Side-chain replacements in a minibinder against a UPF0175 family protein

The target is a bacterial UPF0175 family protein.

Target sequence: MSMVTVEIDEELMNLFHPLQVRPEELLREYLIIELYRRHEVSSGKAAELLGMERFEFVRYASRLGIPYLDMDERELATEIESARSIQ

Starting binder sequence: SSEELMVRIADRIIEEEGIDPDDDKLNVALTQAKYLVERLEEMGFSEEEMYQILLYIARKQYKKFLEEEAAAQ

The two are predicted to dock like this:
Amino acid sequence: MSMVTVEIDEELMNLFHPLQVRPEELLREYLIIELYRRHEVSSGKAAELLGMERFEFVRYASRLGIPYLDMDERELATEIESARSIQ
Amino acid sequence: SSEELMVRIADRIIEEEGIDPDDDKLNVALTQAKYLVERLEEMGFSEEEMYQILLYIARKQYKKFLEEEAAAQ
Repeated sequence: MSMVTVEIDEELMNLFHPLQVRPEELLREYLIIELYRRHEVSSGKAAELLGMERFEFVRYASRLGIPYLDMDERELATEIESARSIQ
Repeated sequence: SSEELMVRIADRIIEEEGIDPDDDKLNVALTQAKYLVERLEEMGFSEEEMYQILLYIARKQYKKFLEEEAAAQ
């Protein structure tokens, strides 16, 4: 297991509430969520990294306002055509 | 309005599938489909066209969640 160390200024870390979960755990969660938002990891991989069931993660991310159905123009056009063909 | 549209979609799926209106999978699917409303409006779709498109997308996603849950058990 390879670990790395990063330095984060104290002023930024002071923005965390004193009674919250350990800051390093919260930062890991934020990183994984941001990687998911940026499409760098799948919902399945994000769930695995957080120790969650996949739907549990999808529900959690959805409550944070992260689109799960974040389709590009081509993907959306395909869905639109599928919807119309069923009519 | 987008809220009224999503209520119509929710009601249709609930009736067709015979499911609990508070079903978590349905609510997530509807929330995710709602994010597409602005894009469909910008593309020039009418409200009725958006209804059919979003109904399809939301129902499909809801069924995917059900299939994923069944496969995990």

All structures here are modeled, and every statement about binding is a prediction drawn from them rather than a measurement.

Trial 1 applies I53M, Y56K and I57D to the starting binder and is expected to reduce affinity sharply. In the starting design, all three residues face the target from helix 3: Ile53 meets target Ile80, Tyr56 meets target Ser82, Ala83 and Ile86, and Ile57 meets target Met71 and Glu79. The variant cannot be placed reliably, so its contacts are unknown. An aspartate near target Glu79 could be repelled, but no replacement is isolated. The starting design remains the current lead.

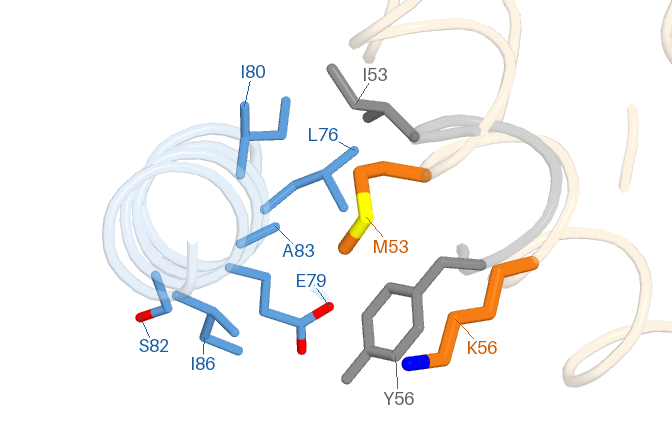
Binder replacements I53M and Y56K near target Glu79, Ile80, Ala83 and Ile86, with old side chains gray, new ones orange and target residues blue. In every panel, a dashed line is a polar contact in that particular model; some don't hold up in repeat predictions, and the text doesn't count them.

Trial 2 combines V28I, L40A and E68Y, and a reduction in affinity is expected. In the current lead, Val28 in helix 2 rests against target Phe55 and Arg59, Leu40 touches target Ile80, and Glu68 forms a salt bridge with target Arg54. Alanine offers less hydrophobic surface and tyrosine lacks the negative charge, but without a dependable model of the complex the cause stays open. None is kept.

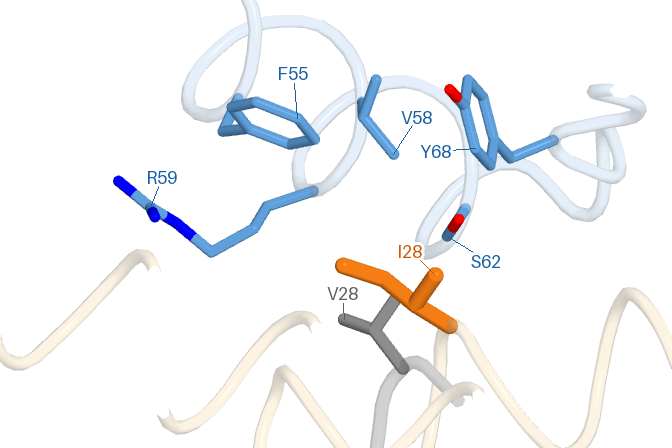
V28I in the binder, with target Phe55, Val58 and Arg59.

In trial 3, F45Y, Q52E and Y56E together are expected to reduce affinity. Binder Tyr45, in a loop, preserves the phenylalanine's contacts with target Ile80 and Arg84. Binder Glu52 gives up target Gln87 and only grazes Ala83, while binder Glu56 retains Ala83 but loses Ser82 and Ile86. Binder Gln32 also loses hydrogen bonds to target Ser62 and the Ile66 backbone. Thinner packing and added negative charge near the target's acidic last helix may both contribute, and the set is discarded.

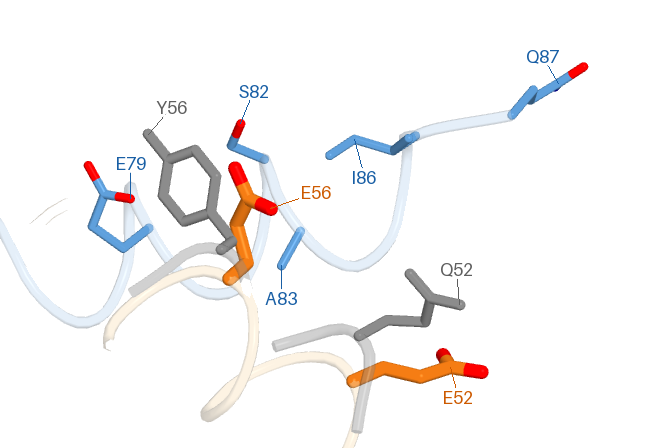
Y56E and Q52E in the binder, with target Ser82, Ala83, Ile86 and Gln87.

Trial 4 makes I57Y alone, which is expected to reduce affinity. Binder Ile57 lies against target Met71 and Glu79, whereas the tyrosine only brushes target Tyr68, Leu69 and Asp70. Binder Gln32 loses its hydrogen bonds to the backbone of target Ile66 and Leu69. The ring probably fits the isoleucine's space poorly and disturbs the fit along this target loop. Ile57 stays.

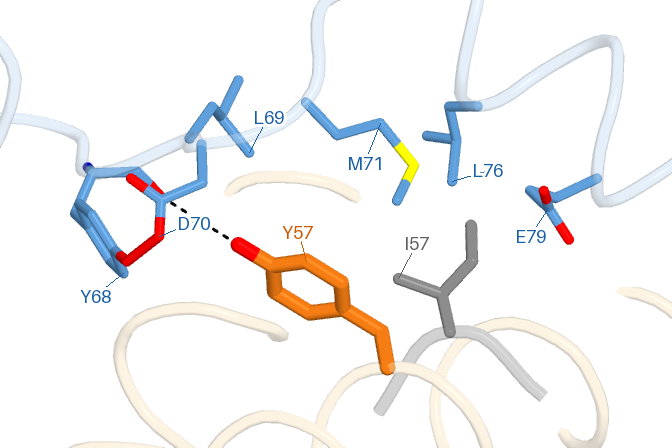
I57Y in the binder, with target Tyr68, Leu69, Asp70, Met71 and Glu79.

Trial 5 introduces Y35F, and affinity is expected to be enhanced. In binder helix 2, either ring lies against Gly65 and Pro67 of the target loop. The contacts do not explain the gain, and binder Gln32 even loses its hydrogen bond to the target Ile66 backbone. One possibility is that this surface suits a nonpolar ring with no hydroxyl to strip of water. This variant becomes the current lead.

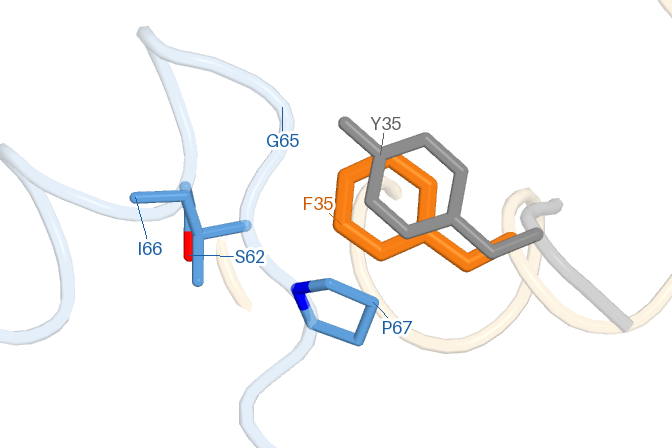
Y35F in the binder, with target Ser62, Gly65, Ile66 and Pro67.

Trial 6 adds R39Y, E49W and Q61F, with a large expected reduction in affinity. Binder Arg39, in helix 2, donates a hydrogen bond to the backbone of target Met71 and touches Leu76; the tyrosine makes no lasting contact. Binder Trp49 leans on target Arg84 but cannot keep the glutamate's salt bridge. Binder Phe61 retains the glutamine's contacts with target Tyr68 and Leu69 and adds Met71. The added aromatic packing apparently fails to offset the lost polar interactions, and all three are dropped.

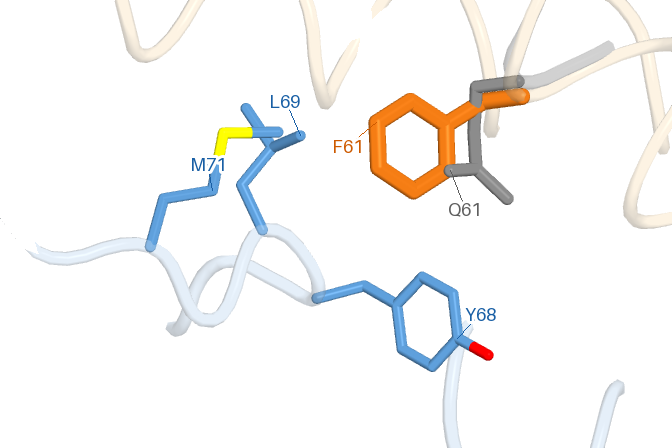
Q61F in the binder, with target Tyr68, Leu69 and Met71.

Trial 7 tests Y56K alone and is expected to leave affinity essentially unchanged. The lysine still reaches target Ser82 and Ala83, though not Ile86, and binder Glu49 loses its salt bridge with target Arg84. Neither that bridge nor the ring seems essential here. This points toward I53M, I57D or the combination as the problem in trial 1. The current lead keeps Tyr56.

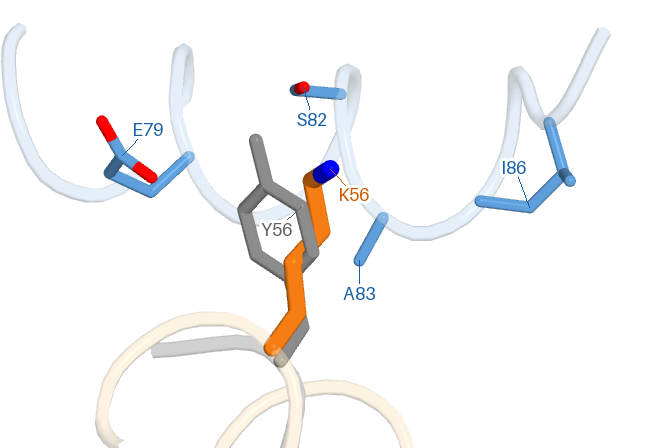
Y56K in the binder, with target Ser82, Ala83 and Ile86.

In trial 8, R39A, I57V and K60R are expected to reduce affinity greatly. Binder Ala39 is too short to maintain the contacts with target Met71 and Leu76. Binder Val57 loses target Glu79 and only skims Leu69 and Leu76. Binder Arg60 trades the lysine's salt bridge with target Glu79 for one with Glu75, and touches Met71. The two shortened side chains are plausible causes, although their effects cannot be separated from that of K60R. The current lead stands.

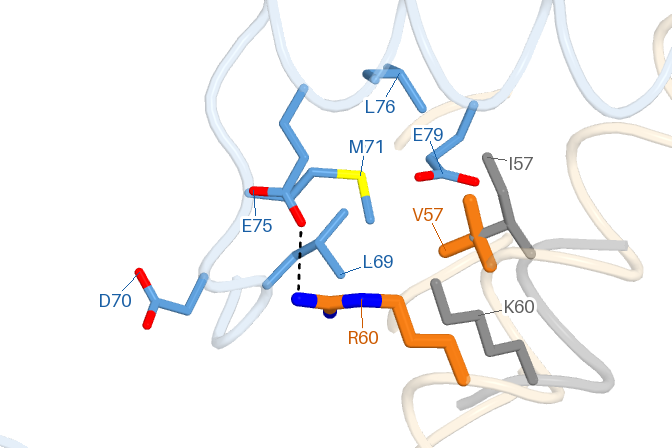
K60R and I57V in the binder, with target Met71, Glu75, Leu76 and Glu79.

Trial 9 brings together V28Y, R39K and Y56N, for which a steep reduction in affinity is expected. No trustworthy bound arrangement emerges. Tyrosine might crowd target Phe55 and Arg59, where binder Val28 sits, and asparagine might cover less of target Ser82, Ala83 and Ile86 than binder Tyr56 does. Lysine preserves the positive charge at binder position 39. Individual effects are unresolved, and the variant is set aside.

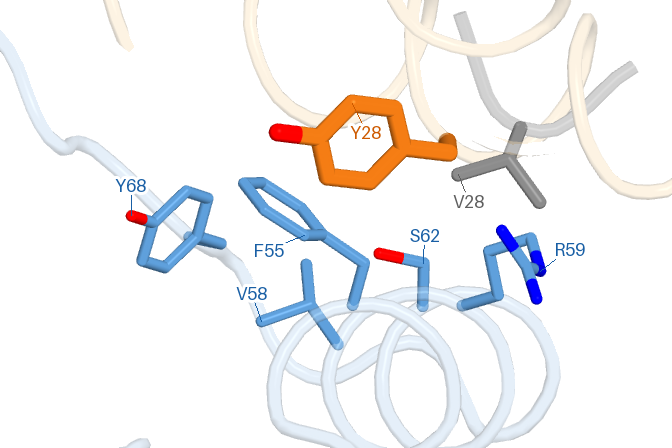
V28Y in the binder, with target Phe55, Val58 and Arg59.

With V28S in trial 10, expected affinity stays about the same. The serine still touches target Phe55 but not Arg59, and binder Asp24 loses its salt bridge with that arginine. Binder Phe35 gains contact with target Ser62. Position 28 thus appears to tolerate a small polar side chain, and the Arg59 contacts seem to add little. Val28 is retained.

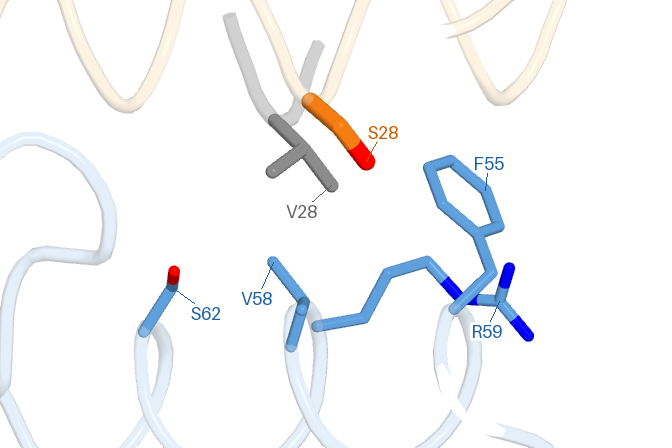
V28S in the binder, with target Phe55 and Arg59.

Trial 11 combines R39K, F45E and Q52L and is expected to enhance affinity. Binder Lys39 keeps the arginine's hydrogen bond to the target Met71 backbone and its contact with Leu76, and also reaches Glu73. Binder Glu45 still touches target Ile80 and now forms a salt bridge with Arg84, which the phenylalanine merely lay against. Binder Leu52 settles on target Gln87, which the glutamine only grazed, and binder Met43 shifts from target Ile80 to Glu73 and Leu76. Better charge pairing and closer packing may both help, though no single replacement can be credited. All three enter the current lead.

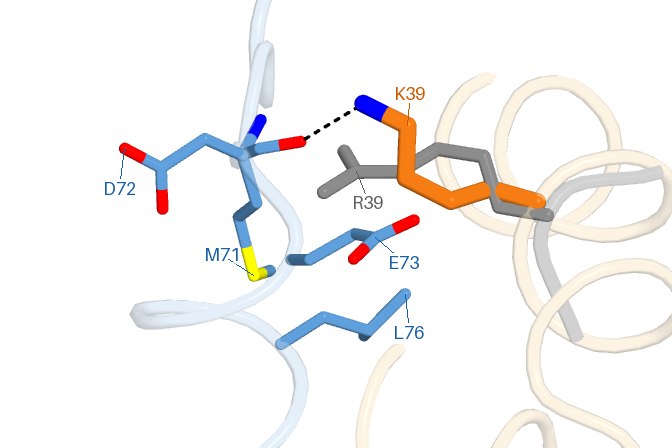
R39K in the binder, with target Met71, Glu73 and Leu76.

Trial 12 makes F35T, and expected affinity falls sharply. In the current lead, Phe35 spans target Ser62, Gly65, Ile66 and Pro67, whereas the threonine holds no steady contact. A short, branched side chain probably cannot cover this stretch as a broad ring does. Phe35 is kept.

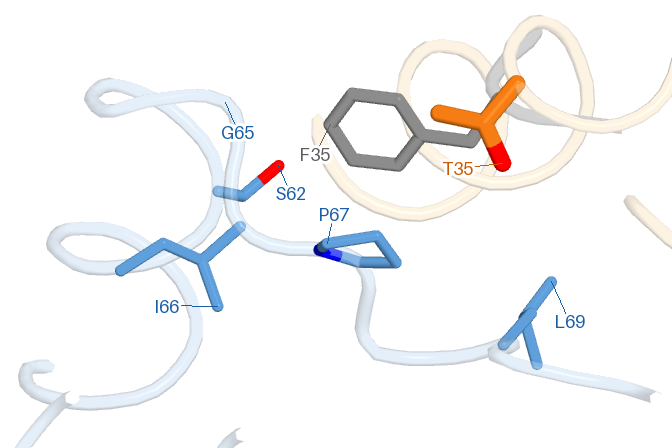
F35T in the binder, with target Ser62, Gly65, Ile66 and Pro67.

K39E, in trial 13, is expected to reduce affinity by a wide margin. The glutamate still touches target Leu76 but loses Glu73 and the hydrogen bond to the Met71 backbone. A carboxylate cannot donate to a backbone carbonyl, and it is likely repelled by target Asp72 and Glu73. The replacement is rejected.

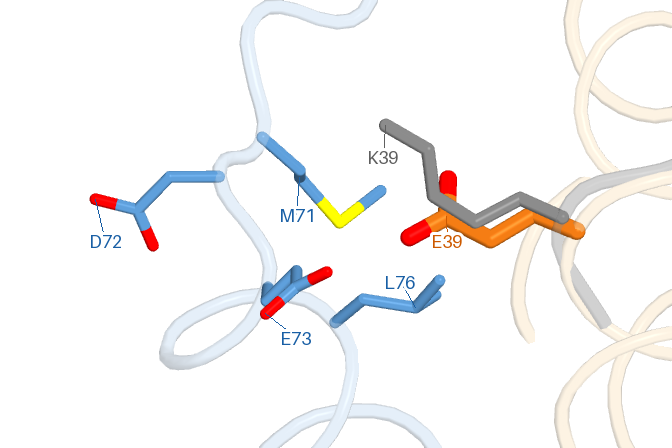
K39E in the binder, with target Met71, Asp72, Glu73 and Leu76.

Trial 14 introduces K39Y, and a large reduction in affinity is expected. The ring meets target Glu73, Leu76 and Ile80, but the hydrogen bond to the Met71 backbone disappears, as does the one from binder Gln32 to the target Leu69 backbone. Packing seems a poor substitute for a positively charged donor here, consistent with trial 6. Lys39 remains.

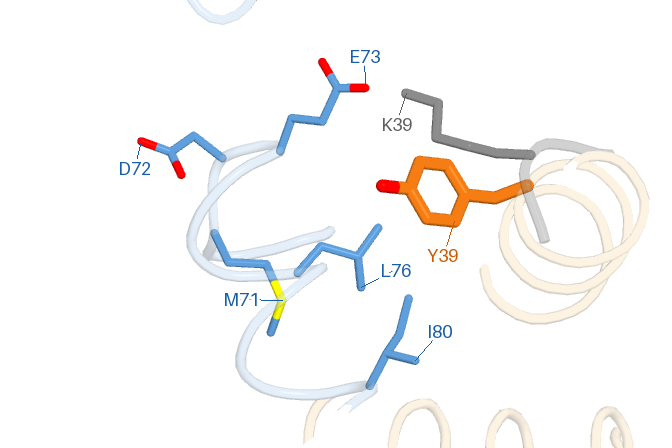
K39Y in the binder, with target Met71, Glu73, Leu76 and Ile80.

In trial 15, K39W is expected to reduce affinity severely. The tryptophan lies across target Met71, Asp72, Glu73 and Leu76 without forming the lysine's backbone hydrogen bond, and binder Met43 loses target Glu73 and Leu76. The bulky, neutral ring probably displaces its neighbor while leaving the acidic patch without a matching charge. It is not adopted.

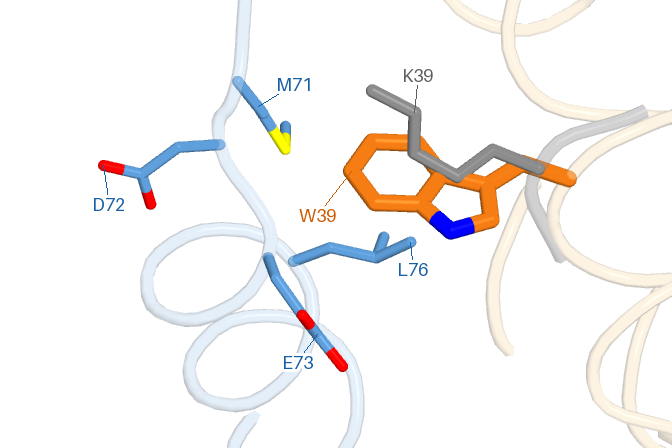
K39W in the binder, with target Met71, Asp72, Glu73 and Leu76.

Trial 16 restores the starting residue with F35Y and is expected to reduce affinity greatly. The tyrosine keeps target Gly65 and Pro67, loses Ile66, and forms a hydrogen bond to the Ser62 backbone. Meanwhile, binder Lys39 loses its hydrogen bond to target Met71, and binder Glu45 loses target Ile80. Accommodating the hydroxyl may shift helix 2 at a cost greater than the new bond repays. The preference for phenylalanine agrees with trial 5, and Phe35 stays.

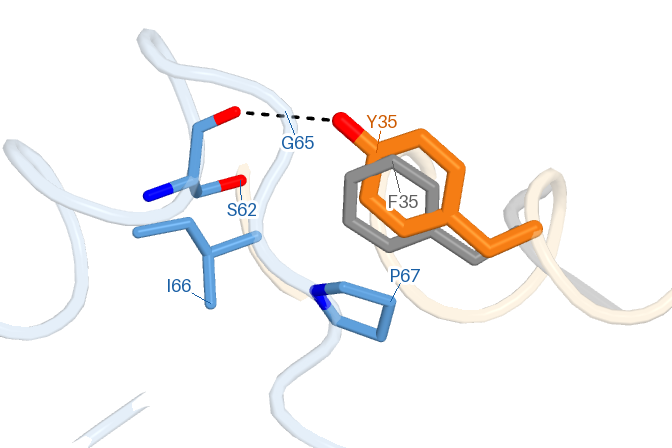
F35Y in the binder, with target Ser62, Gly65 and Pro67.

The best design overall is that of trial 11, which carries Y35F, R39K, F45E and Q52L. Its interface is modeled with confidence, and its expected affinity is greatly enhanced over the starting design.

Final binder sequence: SSEELMVRIADRIIEEEGIDPDDDKLNVALTQAKFLVEKLEEMGESEEEMYLILLYIARKQYKKFLEEEAAAQ

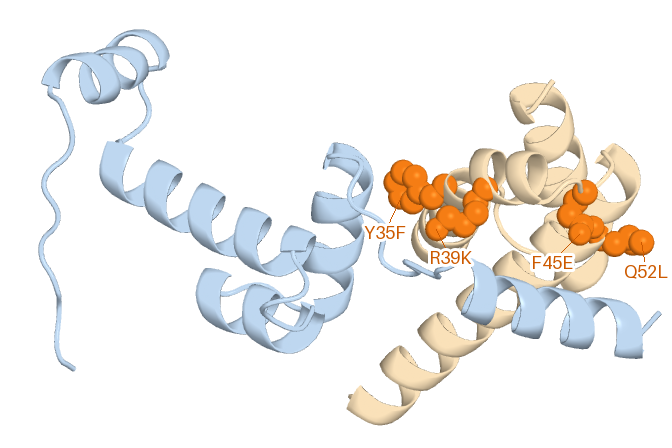
The final complex, with the target pale blue, the binder pale orange and the side chains that differ from the start shown as orange spheres.

The predictions favor a binder that follows the target from Ser62 through the loop to Leu76. Binder position 35 is best served by a phenylalanine over target Gly65 and Pro67, rather than tyrosine or threonine. Binder position 39 favors a long, positively charged donor, lysine or arginine, that reaches the target Met71 backbone; acidic and aromatic residues there are strongly disfavored. Binder position 57 prefers isoleucine to tyrosine beside target Met71 and Glu79. Binder Gln32, never replaced, bonds to target Ser62 and the backbone of Tyr68 and Leu69, and several variants with lower predicted affinity disturb it.

Around this core, the favored design sets binder Leu40, Met43 and Ile53 against the hydrophobic surface of target Leu76 and Ile80, and binder Phe65 against target Phe55, Val58 and Tyr68. It pairs binder Glu45, Lys60 and Glu68 with target Arg84, Glu79 and Arg54, respectively, and places binder Leu52 on target Gln87, although none of these is tested alone. Binder positions 28 and 56 appear more forgiving, accepting serine and lysine, respectively. The predictions argue against giving up the backbone hydrogen bonds along the target loop for extra aromatic bulk, and against placing negative charge beside target Asp72 and Glu73.